Q: Which protein is being targeted here, and what are the two starting sequences? I have these.
Target: MSKLPSKLRADGVVEAILEIRFESSEIPELLLGKIVDFPAWKGWVPSRLPLSDIPLPIRRADKNLQHQPLLQLSSPDGNEALKVGDNVVSRHALTYPGWTAFEPRLLETFRLLYDRIPGLSVTRLGLRYVNLLHPDIHMIEDVNALNLTILVGDNRLTPPLNLNYRRKTTDWHETMIRIASPEFVTSAHQGFSTLIDIDVYTPDGTVVPDYGTCVGWLNDAHAILKDHFFELLHDETIEALKVD
Starting binder: DLFDLFSSGSPEDVEDFLERIARDSGNPELAEFARKLANAFRDFVRNDFGRDSDIRQFLESLLNALERFAARLNPGAFDEIRRFFRDLARENRH

Structure prediction before any mutation:
């Protein structure tokens, strides 16, 4: 059994995201102000997101609006963002720094929430990596270059393709995987042949009881995400791309 | 249902409808809100990398929010939104 590499020579990650959904004993207007003022994003540039103009009673009544961000804080170098809504915080790497650098940012985010938010109850965690793979960089000419075979009867489907599938790895980890040809992807990025979008999250109804459980969940989520990503690459591709 | 009027559910159809309200509404607050929703939809589509099932649910939520906003604003704005939906239904009948 070959060892999975810790890093590829040219990774395809265009965005990595930790999303934290929670309840608290604080009212939403005070909560937003508290989170924006945390020291971890001091000096970041605030902007309003379009849904901030929707009145609270309308947002709260709709399952698809209540977890949407209202504010964004952007790092001065443009490599990171924080998005904040009434009951959600997400920490974004817009330039992926590798796990060794990304993990401490995520742990810091957990720590600040647990230290500063009264009555915090985490109701959902999500770790999402969006990969765009290129023919000339990653040796992926299209979806059929992946370690994936899709048949209708005896006929192998050919690109363009857009598929989603779900995996459950642990009682605390559910994974949605999307694989798509460029025709199905909305992005400003050019030249990619394949999207691999992997989102690991807690199942509905999960309550994460404390900081230590968040940390354990996160480390397992990253390992699961890594396993699913590399499962989609042929061994030849992994060997050609891994860091020496 | 009014949200079924978007036969394809394409981003362009949604944006066109919201921008039509922003342009043609006689109520400045409603016009501004429609513009903000159009921006929210574009932002959502970009951030979601075009995942189809999430886009349709988000669209339905935005159209519901538009109607609820108009109703909270005043009866004239609500009647106006209902007229926009009726006009759309007439235009999309094939």
């Amino acid at each position: 059994m070959s060892k999975l590499p810790s890093k590829l020579r040219a990774d395809g990650v265009v965005e990595a995201i930790l999303e934290i959904r929670f309840e608290s004993s604080e009212i939403p207007e005070l909560l937003l102000g508290k989170i924006v003022d945390f020291p971890a994003w001091k000096g970041w540039v605030p902007s309003r997101l379009p849904l901030s103009d929707i009145p609270l009673p309308i947002r709260r009544a709709d399952k698809n609006l209540q977890h949407q961000p209202l504010l964004q804080l952007s790092s001065p170098d443009g490599n990171e963002a924080l998005k904040v809504g009434d009951n959600v915080v997400s920490r974004h790497a817009l330039t992926y720094p590798g796990w060794t650098a990304f993990e401490p940012r995520l742990l810091e985010t957990f720590r600040l929430l647990y230290d500063r938010i009264p009555g915090l109850s985490v109701t959902r965690l999500g770790l999402r990596y969006v990969n765009l793979l290129h023919p000339d960089i990653h040796m992926i000419e299209d979806v059929n270059a992946l370690n994936l075979t899709i048949l209708v009867g005896d006929n192998r489907l050919t690109p363009p393709l857009n598929l989603n599938y779900r995996r459950k790895t642990t009682d605390w980890h559910e994974t949605m995987i999307r694989i798509a040809s460029p025709e199905f992807v909305t992005s400003a990025h050019q030249g990619f042949s394949t999207l691999i979008d992997i989102d690991v999250y807690t199942p509905d109804g999960t309550v994460v009881p404390d900081y230590g459980t968040c940390v354990g969940w996160l480390n397992d989520a990253h390992a699961i995400l890594k396993d699913h990503f590399f499962e989609l690459l042929h061994d030849e591709t992994i060997e050609a791309l891994k860091v020496d | 249902d009014l949200f079924d009027l978007f036969s394809s559910g394409s981003p362009e159809d949604v944006e066109d409808f919201l921008e039509r309200i922003a342009r043609d509404s006689g109520n400045p607050e409603l016009a501004e809100f429609a513009r903000k929703l159009a921006n929210a939809f574009r932002d959502f589509v970009r951030n979601d990398f075009g995942r189809d099932s999430d886009i349709r649910q988000f669209l339905e939520s935005l159209l519901n929010a538009l109607e609820r906003f108009a109703a909270r604003l005043n009866p004239g704005a609500f009647d106006e939104i209902r007229r926009f939906f009726r006009d759309l239904a007439r235009e999309n009948r094939h």

A: The target is a TIGR04255 family protein from an unclassified Mesorhizobium, and the binder is a 94-residue minibinder. The structures and the verdicts below are all computed; none is a laboratory measurement.

Q: Where on the target does the binder sit?

A: It spans two areas. One is a largely nonpolar patch of helix and loop, with target residues P50, L51, I54, I58 and L65, edged by the acids D53 and D62. Helices 2 and 3 of the binder cover it. The other is built from strands and loops, including target V14, V130, R178, V185 and S187, and the binder's F49 loop reaches it. The starting design is the first incumbent.

Q: The first step pairs N to T at position 39, in helix 2, with S to R at position 61, in helix 3. What does the model say?

A: The pair is expected to hurt, and badly, so the incumbent stays. Before the change, the binder's N39 rests on target P50, while S61 hydrogen-bonds to D62 and N64 and touches L65. Afterwards the model finds no placement it trusts, so the new contacts can't be read. Arginine's bulk in place of a small serine may contribute, but the two replacements are not separated.

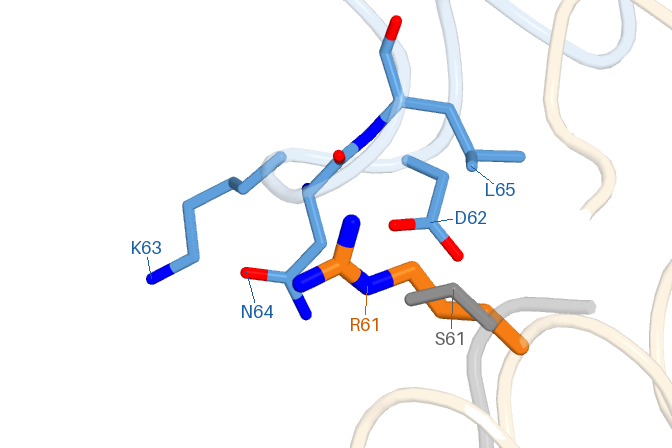
S to R at position 61, laid onto the earlier design's pose, with the old side chain gray, the new one orange and target D62, K63, N64 and L65 blue. These views use one predicted model apiece and draw its polar contacts as dashes; only those that persist from model to model count as bonds in the text.

Q: Next come F to W at position 44 in helix 2 and A to T at position 65 in helix 3. How do they fare?

A: The modelled interface deteriorates sharply, and the incumbent is kept. The binder's F44 only grazes target Q68, and A65 only brushes I54, I58 and L65. Once again the model can't settle the binder on the target, and such light starting contacts don't explain so large a loss.

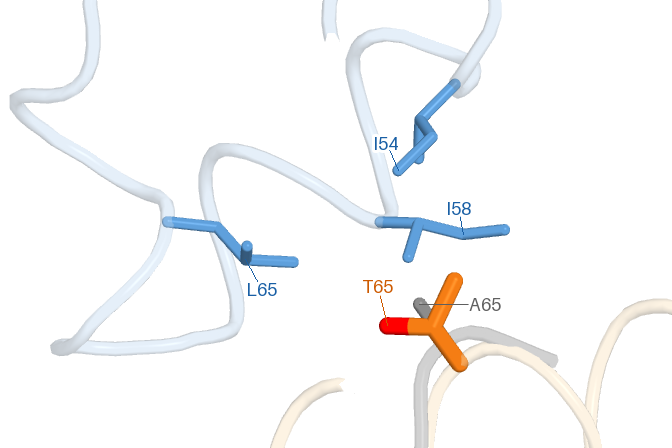
A to T at position 65, near target I54, I58 and L65.

Q: What about K to Y at position 36 in helix 2, together with R to E at position 51 in the loop?

A: This version is much less likely to bind, by the model, and is set aside. Y36 still rests on target D53 but gives up lysine's salt bridge with it. E51 looks good on paper: it leaves behind R51's like charge near target R128, pairs with R178 and hydrogen-bonds to N162 and N164. Elsewhere, the binder's F49 loses L195, F58 loses L51 and R68 loses I58. The contacts don't show which change is decisive, only that new polar bonds at 51 are not enough here.

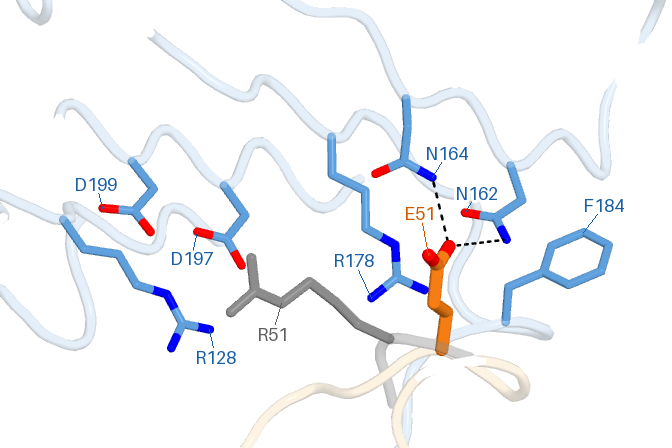
R to E at position 51, among target R128, N162, N164, R178, F184, D197 and D199.

Q: Then A to V at position 65 is tried with R to E at position 72, both in helix 3. Does that change the picture?

A: It is predicted to bind far more weakly, so the incumbent holds. V65 gains firmer contact with target I54 and I58. E72, however, loses R72's contact with I58, and nearby R68 and F69 let go of I58 and P55. Those losses may outweigh what valine adds.

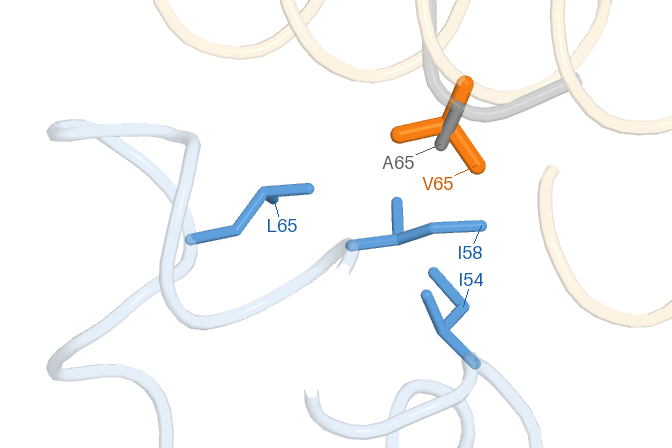
A to V at position 65, facing target I54, I58 and L65.

Q: The following step puts V for A at position 40 in helix 2, and P for D at position 52 in the loop. What is the result?

A: The pair is expected to help, and it becomes the new incumbent. V40 keeps alanine's contacts with target P50 and L51 and adds I54; a larger nonpolar side chain plausibly suits that nonpolar patch. P52 merely grazes N162, N164 and R178, where D52 grazed N162 alone. The gain comes despite K36 losing its salt bridge with D53 and F58 losing L51. R68 shifts from I58 to A61, and F69 picks up I58. Credit can't be divided between the two replacements.

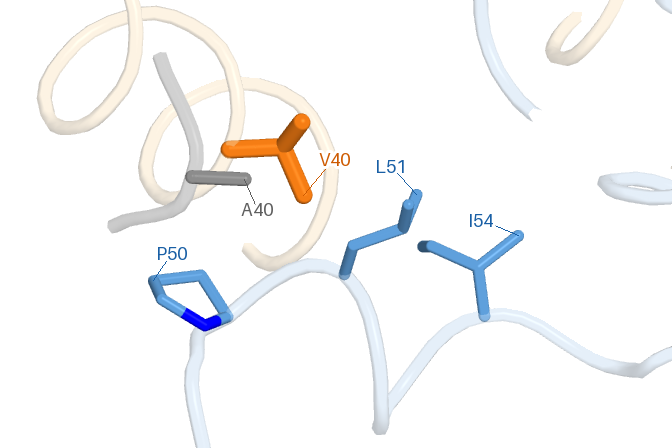
A to V at position 40, against target P50, L51 and I54.

Q: With V40 and P52 now in place, what do F to L at position 49 and P to Y at position 52 do?

A: The result is inferior by the score, and the incumbent remains. F49 touches target V14, V130, V185, S187 and L195, and its backbone hydrogen-bonds to R178. L49 keeps that bond but only V130 among the side-chain contacts, probably because leucine is smaller. Y52 makes no lasting contact, and F44 loses Q68.

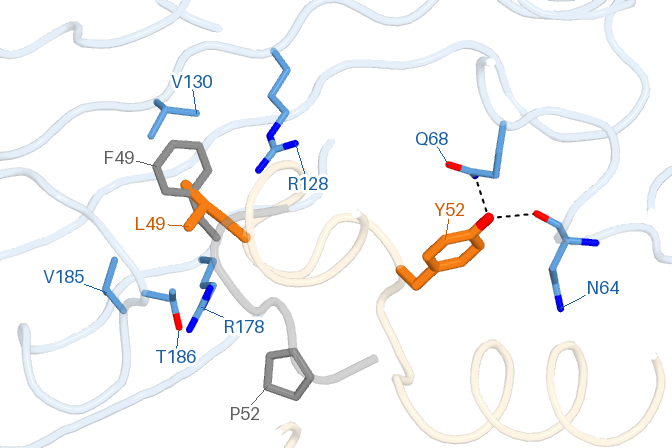
F to L at position 49 and P to Y at position 52, with target N64, Q68, R128, V130, R178, V185 and T186.

Q: Now D to E at position 48, at the end of helix 2, and R to T at position 51. Better or worse?

A: Worse: the modelled interface deteriorates, and neither replacement is carried forward. E48 keeps the salt bridge with target R128, but the backbone bond to it goes. T51 still rests on R178 without R51's salt bridge to D199. G50 also loses its backbone bond to R178, while F44 and F58 both lose Q68. New contacts from F49 to H189 and from P52 to F184 don't appear to compensate.

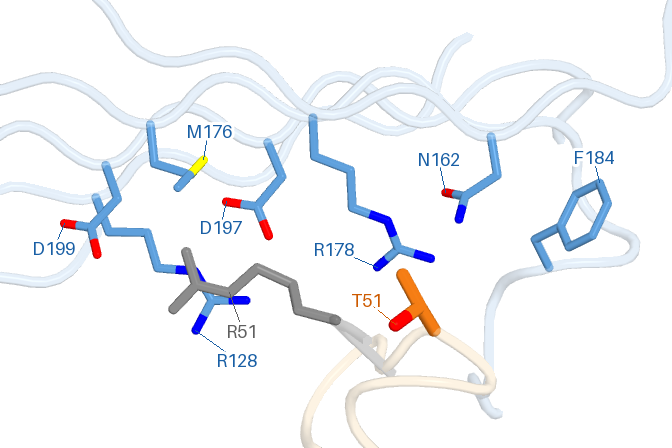
R to T at position 51, near target R128, N162, M176, R178, F184, D197 and D199.

Q: Helix 3 is next, with A to Q at position 65 and F to Y at position 69. What follows?

A: The pair is predicted to bind more weakly, leaving the incumbent unchanged. Q65 now rests on target I58, but Y69 only skims that same residue, where F69 sat firmly. Tyrosine's polar group may be less at home beside isoleucine. R68 also loses A61, though K36 gains I54 and the backbone of Q57 bonds to N64.

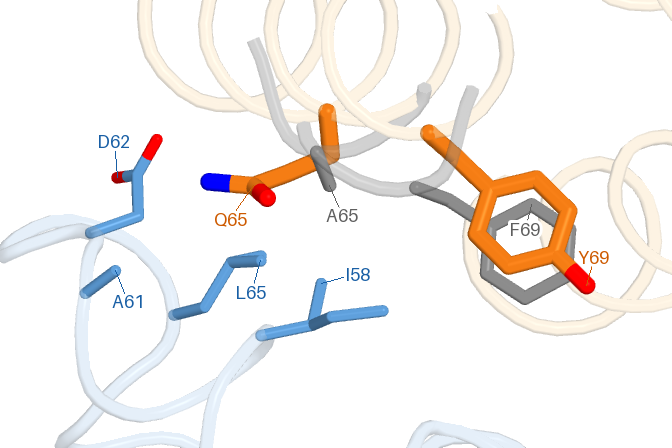
A to Q at position 65 and F to Y at position 69, near target I58, A61, D62 and L65.

Q: Back in the loop, G to S at position 50 joins R to D at position 51. Does the model prefer it?

A: It sees practically no difference, so the incumbent stays. The backbone bond at position 50 moves from target R178 to T186. D51 trades R51's salt bridge with D199 for one with R178, and adds hydrogen bonds to N162 and N164. Those gains and losses may roughly cancel.

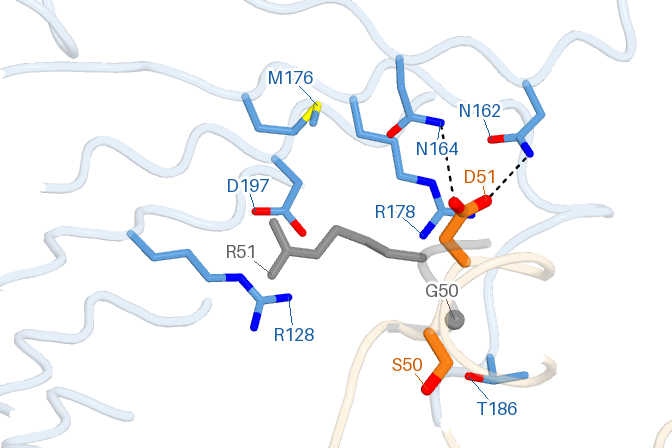
G to S at position 50 and R to D at position 51, with target R128, N162, N164, M176, R178, T186 and D197.

Q: What happens with F to Y at position 33 in helix 2 and R to D at position 68 in helix 3?

A: By the model, this binder is far less likely to bind, and it is dropped. F33 lies against target I54, P55 and I58; Y33 only grazes them, perhaps because its added polar group suits a nonpolar patch poorly. D68 loses R68's contact with A61, and F69 loses I58. New backbone bonds from N47 to R128 and Q57 to N64 don't prevent the fall.

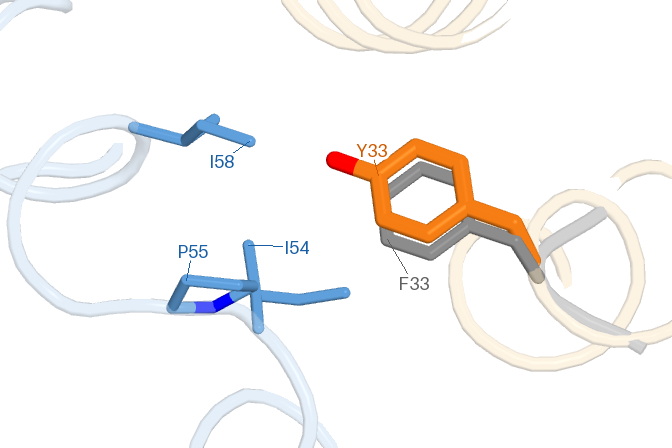
F to Y at position 33, beside target I54, P55 and I58.

Q: Then N to L at position 39 is combined with F to P at position 49. What is the verdict?

A: The combination is expected to hurt, and the incumbent stands. L39 still rests on target P50, much as N39 does. P49 keeps none of phenylalanine's contacts, not even the backbone bond to R178; the smaller proline side chain has less to offer there. R51 moves from R178 to M176, and D48 comes near D197, another negative charge.

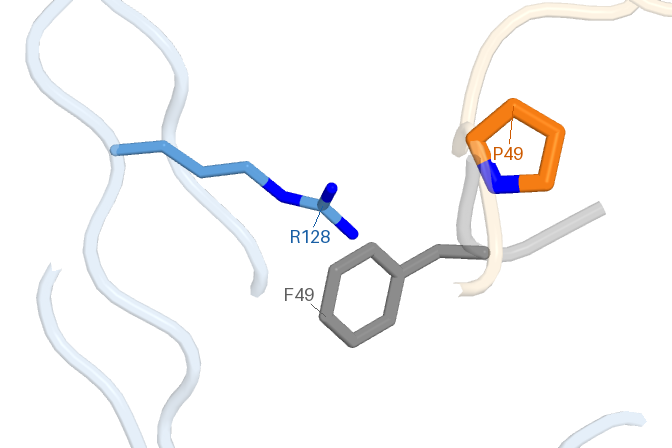
F to P at position 49, with the old binder laid onto the new pose and target R128 drawn.

Q: Position 65 comes up again, A to Y, alongside F to Q at position 69. Any different?

A: The modelled interface deteriorates markedly, so the incumbent is retained. Y65 gains target I54, P55 and I58, yet Q69 has no lasting contact, F33 loses I54 and R68 loses A61. A polar glutamine is a plausible mismatch for I58, though Y65 may share the blame.

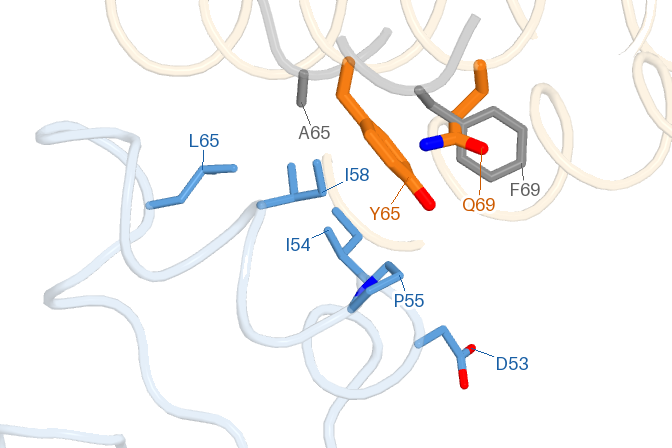
A to Y at position 65 and F to Q at position 69, near target D53, I54, P55, I58 and L65.

Q: What of R to W at position 46 in helix 2, with F to Q at position 49?

A: Inferior by the score, and not adopted. W46 gains contact with target T186 and A188. Q49 keeps the backbone bond to R178 but none of the side-chain contacts with V14, V130, V185, S187 and L195, where a polar side chain probably fits poorly. G50's backbone bond to R178 is lost too.

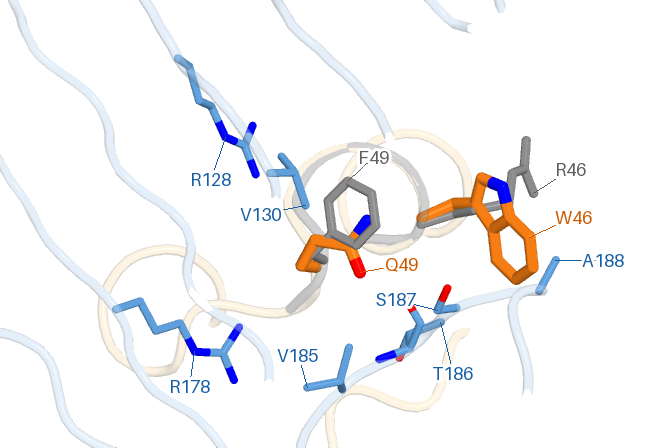
R to W at position 46 and F to Q at position 49, with target R128, V130, R178, V185, T186, S187 and A188.

Q: And N to S at position 39 with R to V at position 51?

A: The score barely moves, and the incumbent keeps its place. S39 still rests on target P50. V51 touches nothing steadily, giving up R178 and D199. Meanwhile the backbone bonds rearrange: N47 takes over from D48 at R128, D48 takes over from G50 at R178, and F49 gains one with T186. That may offset the loss at 51.

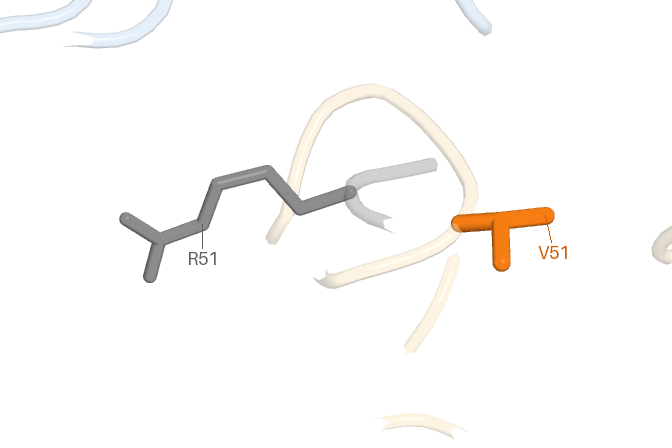
R to V at position 51, with the old binder laid onto the new pose and no target residue close enough to be drawn.

Q: Next, F to K at position 44 and N to R at position 64, in helices 2 and 3. Where does that lead?

A: This design is predicted to bind more tightly and becomes the incumbent. K44 only grazes target Q68, where F44 rested on it. R64 forms a salt bridge with D62, where N64 had no lasting contact; opposite charges make that a plausible source of the gain. The backbone bonds rearrange as in the previous step, which brought no improvement there. The two replacements remain untested apart.

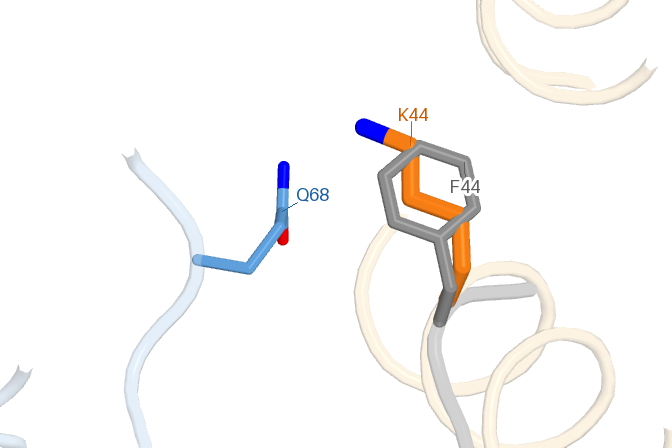
F to K at position 44, near target Q68.

Q: From that design, L to I at position 37 and A to F at position 65 are tried. What is the outcome?

A: They are expected to hurt severely, and the incumbent is untouched. I37 only grazes target I54, which L37 holds firmly. F65 gains I58, D62 and L65, but R68 loses A61, F69 loses I58 and D48 loses its backbone bond to R178. The bulky newcomer may displace useful neighbours, though the step doesn't isolate it.

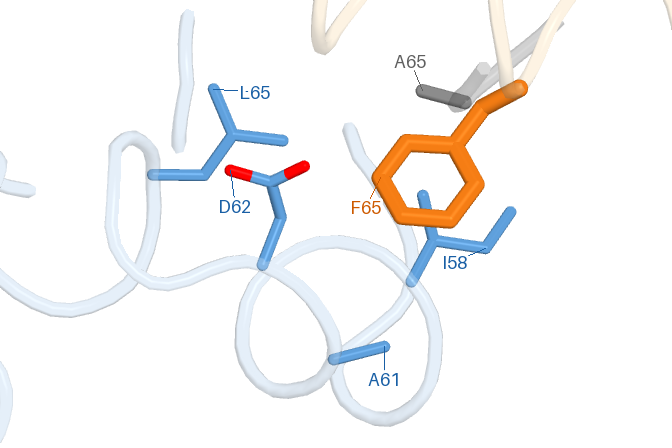
A to F at position 65, among target I58, A61, D62 and L65.

Q: Which design is best overall, then?

A: The last incumbent: the starting design with V40, K44, P52 and R64. It is superior to the start by the score, and its modelled interface is a confident one.
Final binder: DLFDLFSSGSPEDVEDFLERIARDSGNPELAEFARKLANVFRDKVRNDFGRPSDIRQFLESLLRALERFAARLNPGAFDEIRRFFRDLARENRH

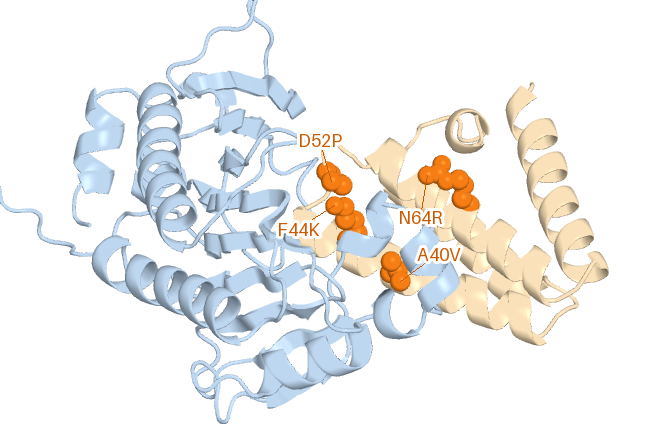
The whole final complex, target pale blue and binder pale orange, with the side chains that differ from the start as orange spheres.

Q: What does this target seem to want from a binder?

A: The predictions favor nonpolar side chains over the patch around target I54 and I58: F33, L37, V40 and F69 on the binder. Polar versions of F33 and F69 appear only in losing steps. At position 49 they favor a large aromatic, since L, P and Q all give up most or all of its side-chain contacts and all lose, each with a partner. Position 65 seems best left as alanine: T, V, Q, Y and F all sit in losing pairs, even when they add contacts.

Charge is worth matching at the edges. D48 pairs with target R128, and R64 with D62, though the benefit of R64 is not isolated. Position 51 gives no clear rule, because D and V leave the score level while E and T sit in losing pairs. Above all, the predictions warn against counting a new contact as a gain before checking what its neighbours lose.